User: The target is a Phage-Barnase-EndoU-ColicinE5/D-RelE like nuclease 2 domain-containing protein from the Patescibacteria group.

Target sequence: MDRIIIDAVDYRGHRVILTEKKWQEKSKQHPELKSKTFLKNLEDTIKNPEEVWEDYSDKSNKICCYKKYSKVSYVKVIIWCSSTPCNVVSAFETNKIKEEIYQPDIKRLK

Starting minibinder sequence: MTEEEEILLEGLELANRVEDEYGYKKPPEEYIERQERIIERARKVAPDDHEFLERIFILYGRVGPGKYPEYEKEVEEWKKQ

Predicted starting complex, target first:
Amino acid sequence: MDRIIIDAVDYRGHRVILTEKKWQEKSKQHPELKSKTFLKNLEDTIKNPEEVWEDYSDKSNKICCYKKYSKVSYVKVIIWCSSTPCNVVSAFETNKIKEEIYQPDIKRLK
Amino acid sequence: MTEEEEILLEGLELANRVEDEYGYKKPPEEYIERQERIIERARKVAPDDHEFLERIFILYGRVGPGKYPEYEKEVEEWKKQ
Repeated sequence: MDRIIIDAVDYRGHRVILTEKKWQEKSKQHPELKSKTFLKNLEDTIKNPEEVWEDYSDKSNKICCYKKYSKVSYVKVIIWCSSTPCNVVSAFETNKIKEEIYQPDIKRLK
Repeated sequence: MTEEEEILLEGLELANRVEDEYGYKKPPEEYIERQERIIERARKVAPDDHEFLERIFILYGRVGPGKYPEYEKEVEEWKKQ
């Protein structure tokens, strides 16, 4: 099994992991993943999100967890929940929650 | 809103737009040049705010060709000063 960078219990009680392989892959696109401060906030966003949105469109049971990171930004964490444990597939700092992108298939959970 | 917050928001909006329009592909040079101007402005406004500058450089890595070693080294040197 690949090395695990984050191993947390999310707000629902599900185990969520971020593997080193996925972390390396996504750090190329989202360099904030290399920041220790960002990783701590990523884990906290899994445990204590302020908003959670679910997308059923691809049958992967993807959820997006958001938590305020600064006055103008959020941590966004994208998690696939089709397996146990659930897997972080991406995370990054963003200025907005894109509720309208998947309107027909997006359900707010929190 | 402070000028630092305005710069950060502008950088986040640009990075988000690049992701939406080009996804994983390299954007046109004009987007990279816009982010470089954001970095230049950030250095003028808050040259000693290393946490803020680190966040701005992270956004550059999301827009440009992803030259992480140069960005990380520069931020670390700023933190030492």

Model: All the structures and binding effects discussed here are predicted by computation, and none is measured.

User: The first candidate makes E5W, L8V and I58H in the binder. In helix 1, E5 forms a salt bridge with target K71 and joins L8 against target V72. In helix 3, I58 rests on target P31 and E32. How does it fare?

Model: It is inferior to the starting design by the score, and no reliable binding pose emerges. Losing a charge pair while reshaping two nonpolar contacts may be too much, but no single substitution can be blamed.

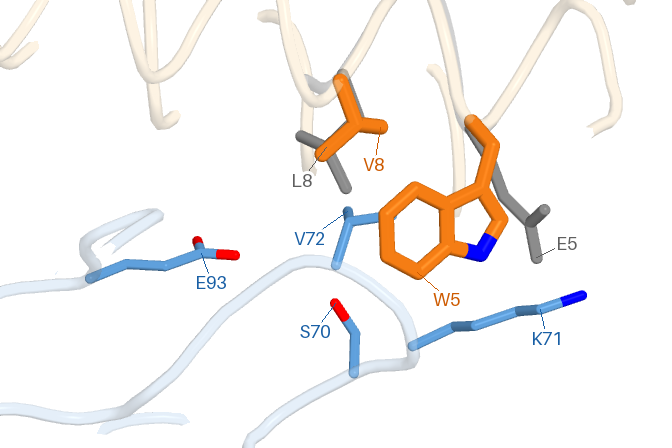
E5W and L8V are overlaid on the earlier pose near target K71 and V72, with old side chains gray, new ones orange and target residues blue. Here and below, any dashes link polar atoms that lie close in one sampled model; the text follows the consensus of the predictions, so the two can differ.

User: What about Y24R, I58R and R62L? The binder's loop residue Y24 touches target Q29. I58 and R62 both meet target P31 and E32, with R62 forming a salt bridge to E32 and a hydrogen bond to the target's E93 backbone.

Model: By the score this is inferior, and its placement is uncertain. Leucine cannot make either of arginine's polar bonds, which may contribute.

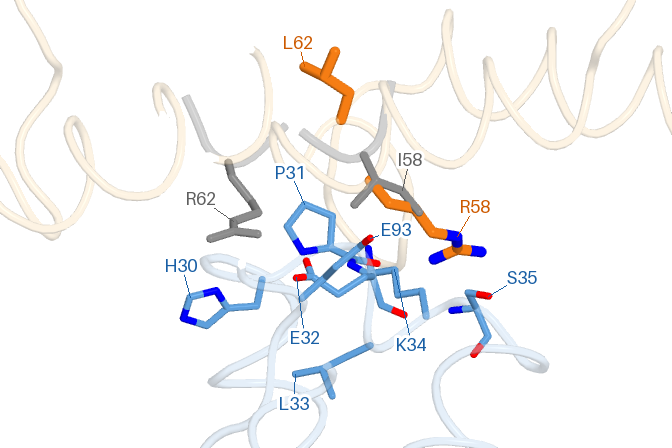
I58R and R62L are overlaid on the earlier pose near target P31, E32 and E93.

User: And L12Y alone? Binder L12, in helix 1, lies against target E93, T94 and N95.

Model: The starting design remains superior by the score. The candidate has no dependable pose, so contacts cannot explain the result, but leucine appears to suit this stretch better than a large polar ring.

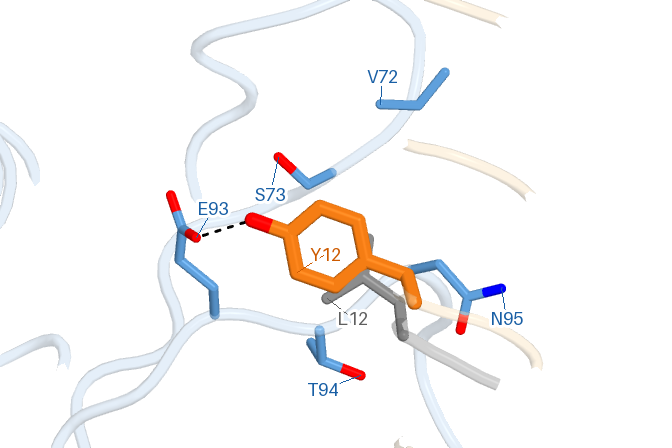
L12Y is shown beside target E93, T94 and N95.

User: Suppose L12Y comes with L9M and E72D. Binder L9 contacts target N95, and E72, in helix 4, only grazes target K34.

Model: That is also inferior by the score, with no settled pose. L12Y is unfavorable alone, so this says little about its companions.

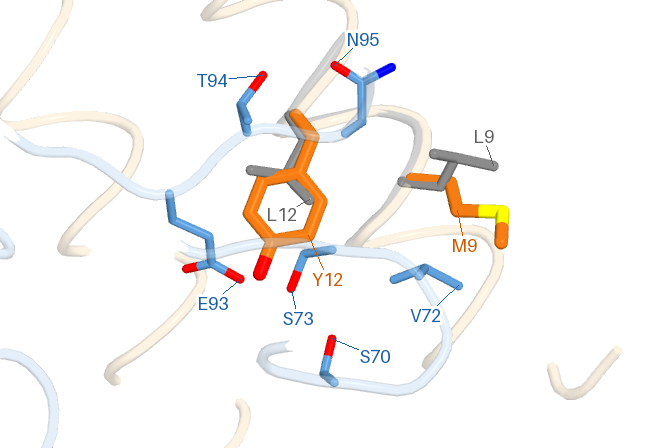
L12Y and L9M are overlaid on the earlier pose near target V72, T94 and N95.

User: How about L12N, D20E and I58Q? L12 and I58 supply the nonpolar contacts already described, and D20, in helix 1, pairs with target K98.

Model: The score rates it inferior, and the binder is not reliably placed. Replacing two hydrophobic side chains with amides could weaken the packing, though D20E may share the responsibility.

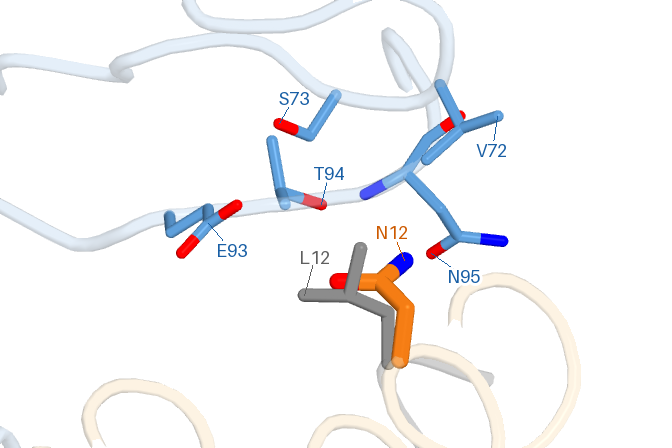
L12N is overlaid on the earlier pose beside target E93, T94 and N95.

User: What does G61A do? Binder G61, in helix 3, is only just within reach of target P31.

Model: This candidate is far superior by the score and becomes the running best. A61 now sits against target P31, while binder R62 shifts its packing from P31 to target H30. The added methyl group probably fills a small gap beside the proline ring, and alanine also stabilizes helices better than glycine does.

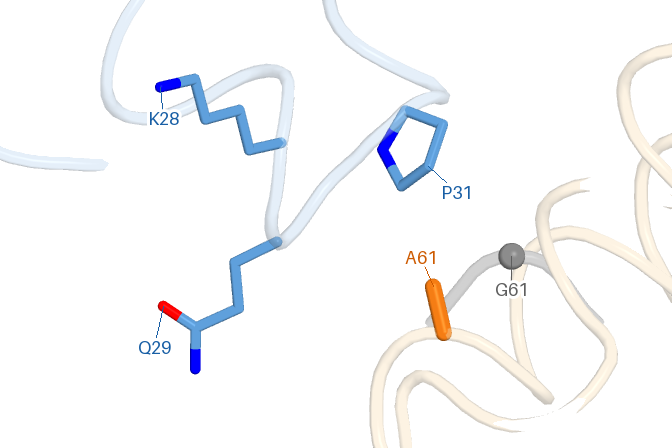
G61A is shown near target K28, Q29 and P31.

User: On that background, what about E19N, R62F and Y68Q? E19, in helix 1, pairs with target K98. R62 engages target H30, E32 and the E93 backbone, and Y68, in helix 4, leans on target P31.

Model: It is far inferior by the score and yields no trustworthy pose. Two charges and an aromatic contact disappear together, so their costs cannot be separated.

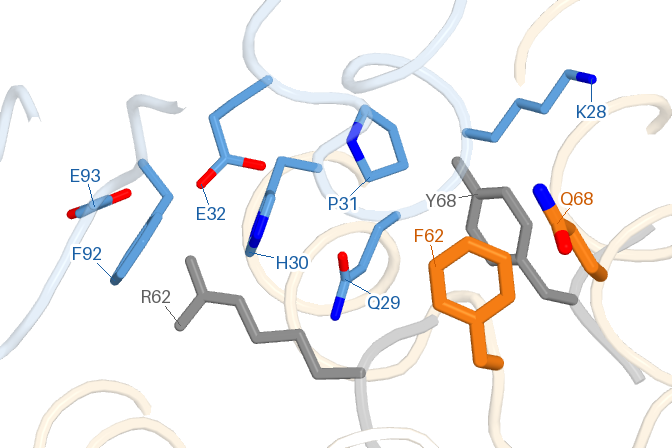
R62F and Y68Q are overlaid on the earlier pose near target H30, P31, E32 and E93.

User: And E19D, R55E and Y68F? E19 and Y68 have those same partners, and R55, in helix 3, forms a salt bridge with target E93.

Model: The running best is far superior by the score, and the candidate's pose is unresolved. R55E would put a negative charge opposite target E93, so repulsion is plausible, although the two milder substitutions could also matter.

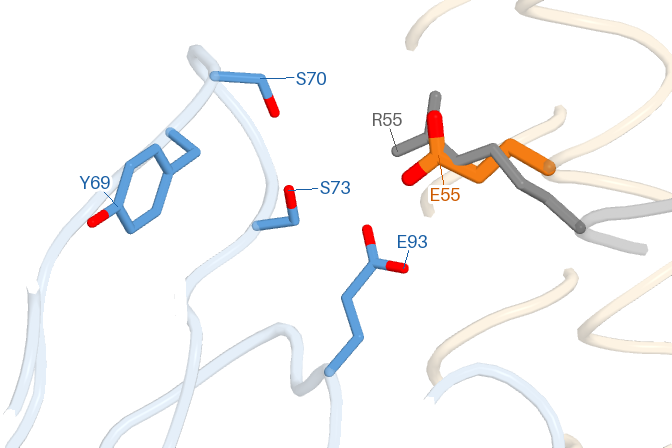
R55E is shown near target S70, S73 and E93.

User: What happens with D20E by itself, where binder D20 pairs with target K98?

Model: By the score, it is far inferior. E20 forms a salt bridge with target K96 instead. The charge is unchanged and the longer side chain still finds a lysine, so the contacts do not account for so large a drop.

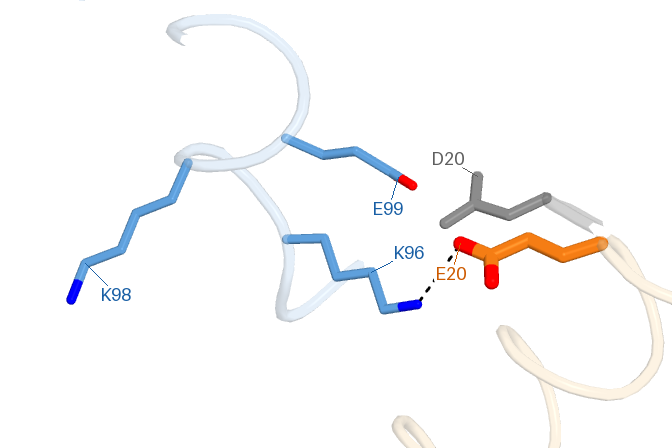
D20E is shown near target K96 and K98.

User: What about E6K? Binder E6 is in helix 1 and has no lasting contact with the target.

Model: The two designs are about level by the score, and E6K is not kept. K6 makes no lasting contact either, which probably explains why reversing the charge matters so little.

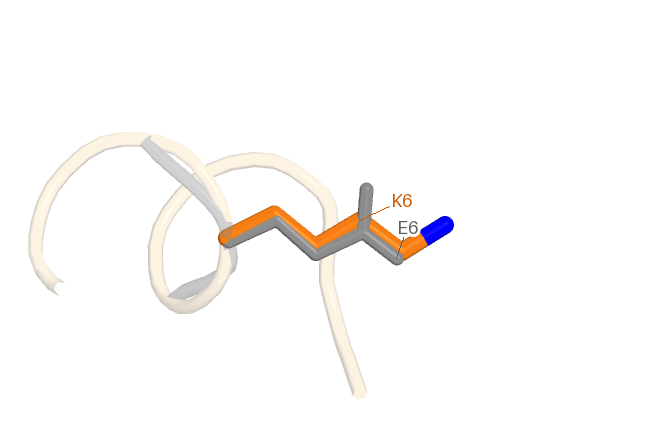
E6K is shown with no target residue close enough to draw.

User: Consider E5M, L8Y and L12F, all in helix 1. E5 pairs with target K71, L8 touches target V72, and L12 covers target E93 to N95.

Model: This comes out far inferior by the score, without a credible pose. Two aromatic rings may fit poorly where the leucines sit, and methionine cannot keep the salt bridge.

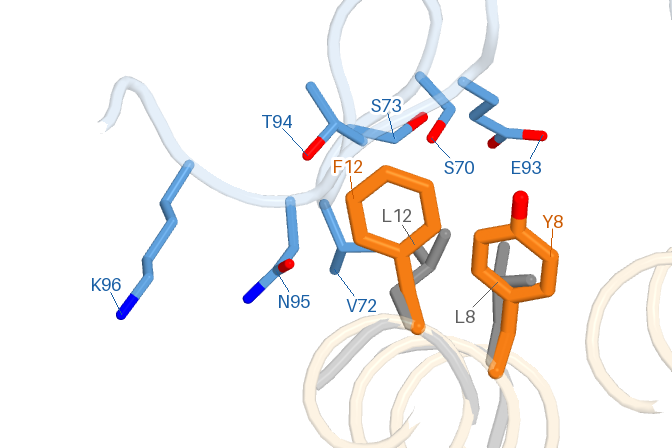
L12F and L8Y are overlaid on the earlier pose near target V72, E93, T94 and N95.

User: How do D20E, A61Y and E72Q fare? Binder D20 pairs with target K98, A61 touches target P31, and E72 now has a salt bridge to target K34.

Model: The score finds the candidate far inferior, and its binding position is unclear. Tyrosine may overfill the space beside target P31, and glutamine gives up a charge pair. However, D20E alone already causes a large drop, so neither explanation is established.

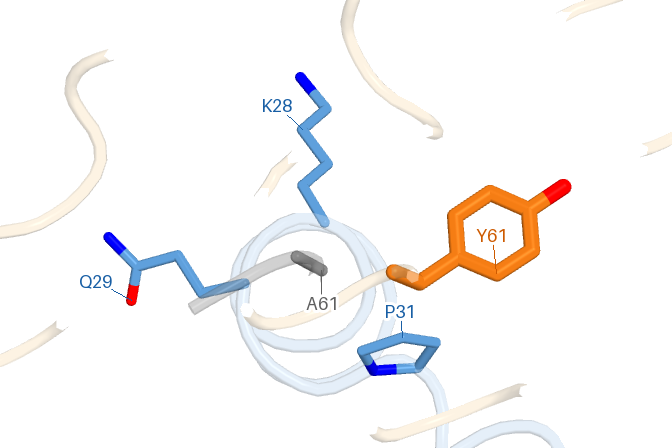
A61Y is shown near target K28, Q29 and P31.

User: What if D20E is combined with I58H and V63L? D20 pairs with target K98, I58 rests on target P31 and E32, and V63, in helix 3, has no regular target contact.

Model: It is superior by the score, and all three substitutions enter the running best. E20 again pairs with target K96, H58 retains the packing on P31 and E32, and L63 stays clear of the target. Since D20E alone is unfavorable, one or both companions apparently offset it or change its effect. Histidine may suit a site that is part proline ring and part acid, or leucine may steady the helix, but neither is tested alone.

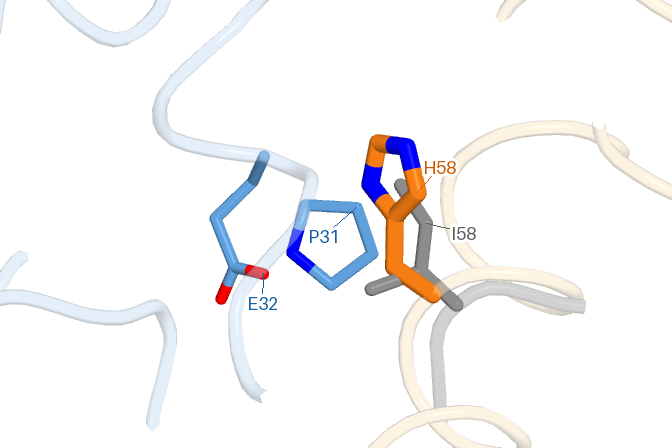
I58H is shown beside target P31 and E32.

User: And Q35L, P65G and G66S? Binder Q35 is in helix 2, the others are in the loop after helix 3, and none consistently touches the target.

Model: By the score this candidate is superior, so it becomes the running best with all three. The new residues make no consistent target contacts either, leaving the gain unexplained by the interface. They might adjust the binder's fold or the loop that positions helix 4.

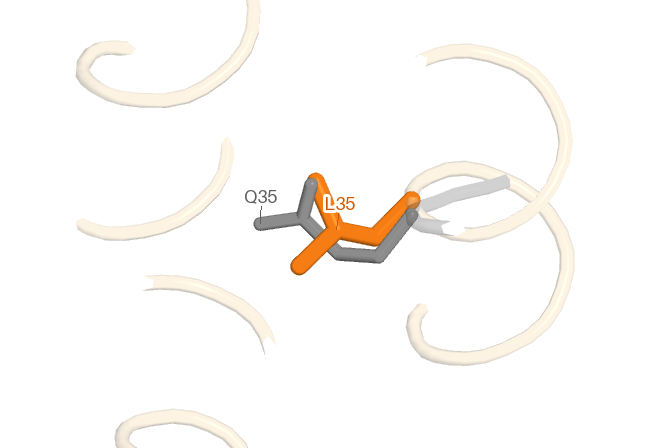
Q35L is shown with no target residue near enough to draw.

User: What does L12S do? In the running best, binder L12 lies on target T94 and N95.

Model: It is far inferior by the score. S12 touches only N95, and binder R62 loses its salt bridge with target E32. Serine seems too small to replace leucine's packing, and the effect appears to spread across the interface.

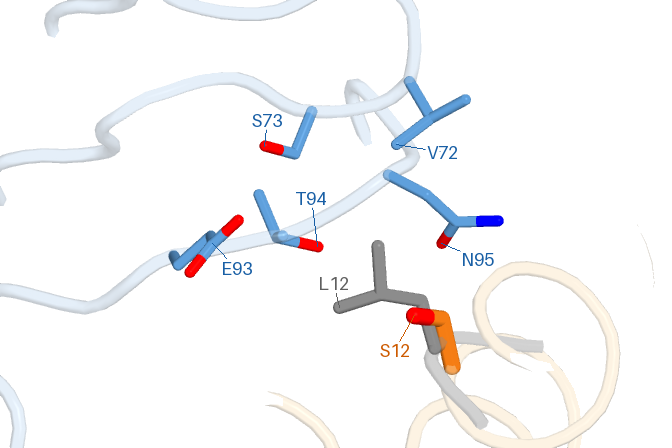
L12S is shown near target E93, T94 and N95.

User: What about L9M, L12Y and E72H? Binder L9 touches target V72 and N95, L12 touches target T94 and N95, and E72 pairs with target K34.

Model: The result is far inferior by the score. Y12 lies along target E93 to N95 and hydrogen-bonds to E93, and binder R55 gains a hydrogen bond to target S73. But M9 keeps only N95, binder L8 also loses target V72, and H72 has no stable partner. The new bonds probably fail to make up for the lost packing and salt bridge.

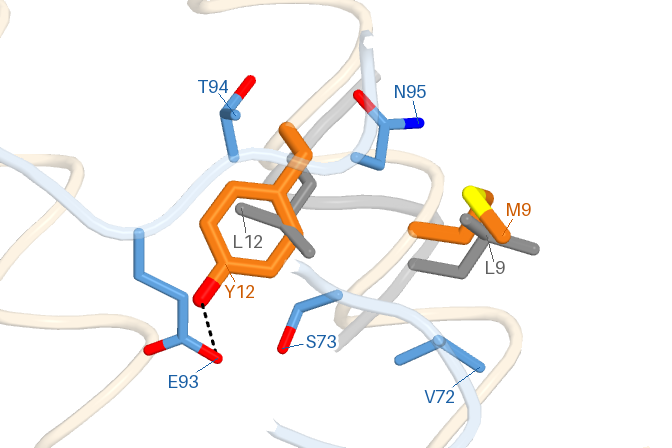
L12Y and L9M are shown near target V72, E93, T94 and N95.

User: How does L8V fare alone, given that binder L8 rests on target V72?

Model: The score ranks it inferior. V8 still touches V72, and binder E5 gains a salt bridge with target K71, so the contacts offer no obvious cause. Valine's shorter reach and weaker preference for helices may be responsible.

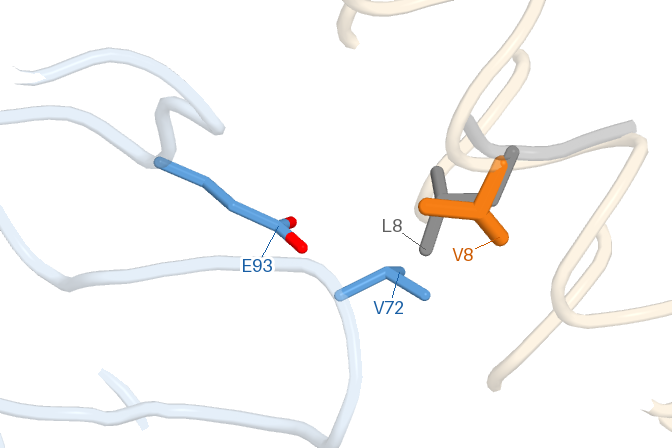
L8V is shown near target V72 and E93.

User: And L8Y, replacing that same leucine against target V72?

Model: It too is inferior by the score. Y8 leaves V72 to pack against and hydrogen-bond with target E93. Binder E5 loses its packing on target K71, and R55 its hydrogen bond to target S70. Together with L8V, this suggests that leucine's size and shape fit best among the three.

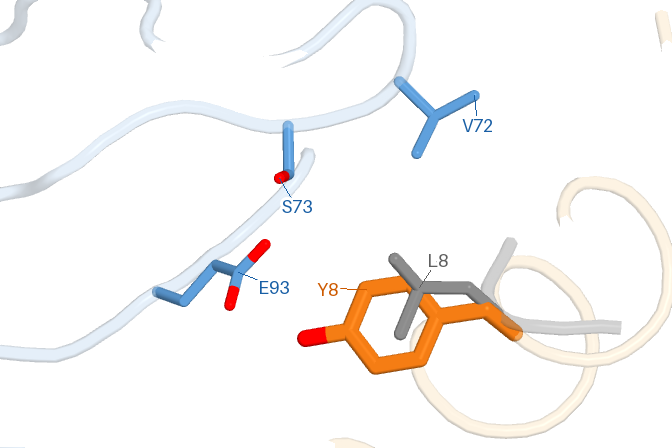
L8Y is shown near target V72, S73 and E93.

User: Which design is best overall, and what does this target want from a binder?

Model: The best carries D20E, Q35L, I58H, G61A, V63L, P65G and G66S. It is far superior to the start by the score, and its interface is predicted with confidence.

Final sequence: MTEEEEILLEGLELANRVEEEYGYKKPPEEYIERLERIIERARKVAPDDHEFLERIFHLYARLGGSKYPEYEKEVEEWKKQ

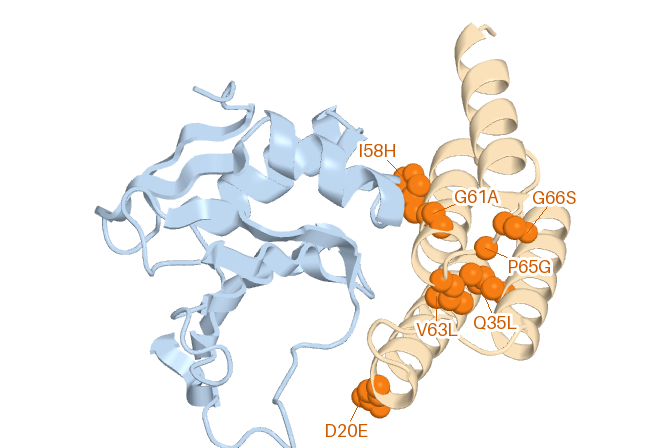
The final complex shows the target in pale blue and the binder in pale orange, with side chains that differ from the start as orange spheres.

The predictions favor leucines at binder positions 8, 9 and 12, covering target V72, T94 and N95. The evidence is firmest at 8 and 12, where both smaller and larger replacements lose ground. Nearby, binder E5 lies against target K71 and V72, and N16 hydrogen-bonds to target N95.

Around target P31, they favor alanine at binder position 61, the only gain traced to a single substitution, flanked by H58 and Y68.

They also favor complementary charges. Binder R55 pairs with target E93, and R62 holds target E32 and the E93 backbone while packing against H30 and F92. Binder E19, E20 and E72 meet target K98, K96 and K34, respectively. Support for most of these pairs comes from combined substitutions, and E20 appears in a superior design only when introduced with H58 and L63.

The predictions argue against aromatic or small polar residues in place of those leucines, against removing or reversing paired charges, and against trading nonpolar packing for an extra hydrogen bond.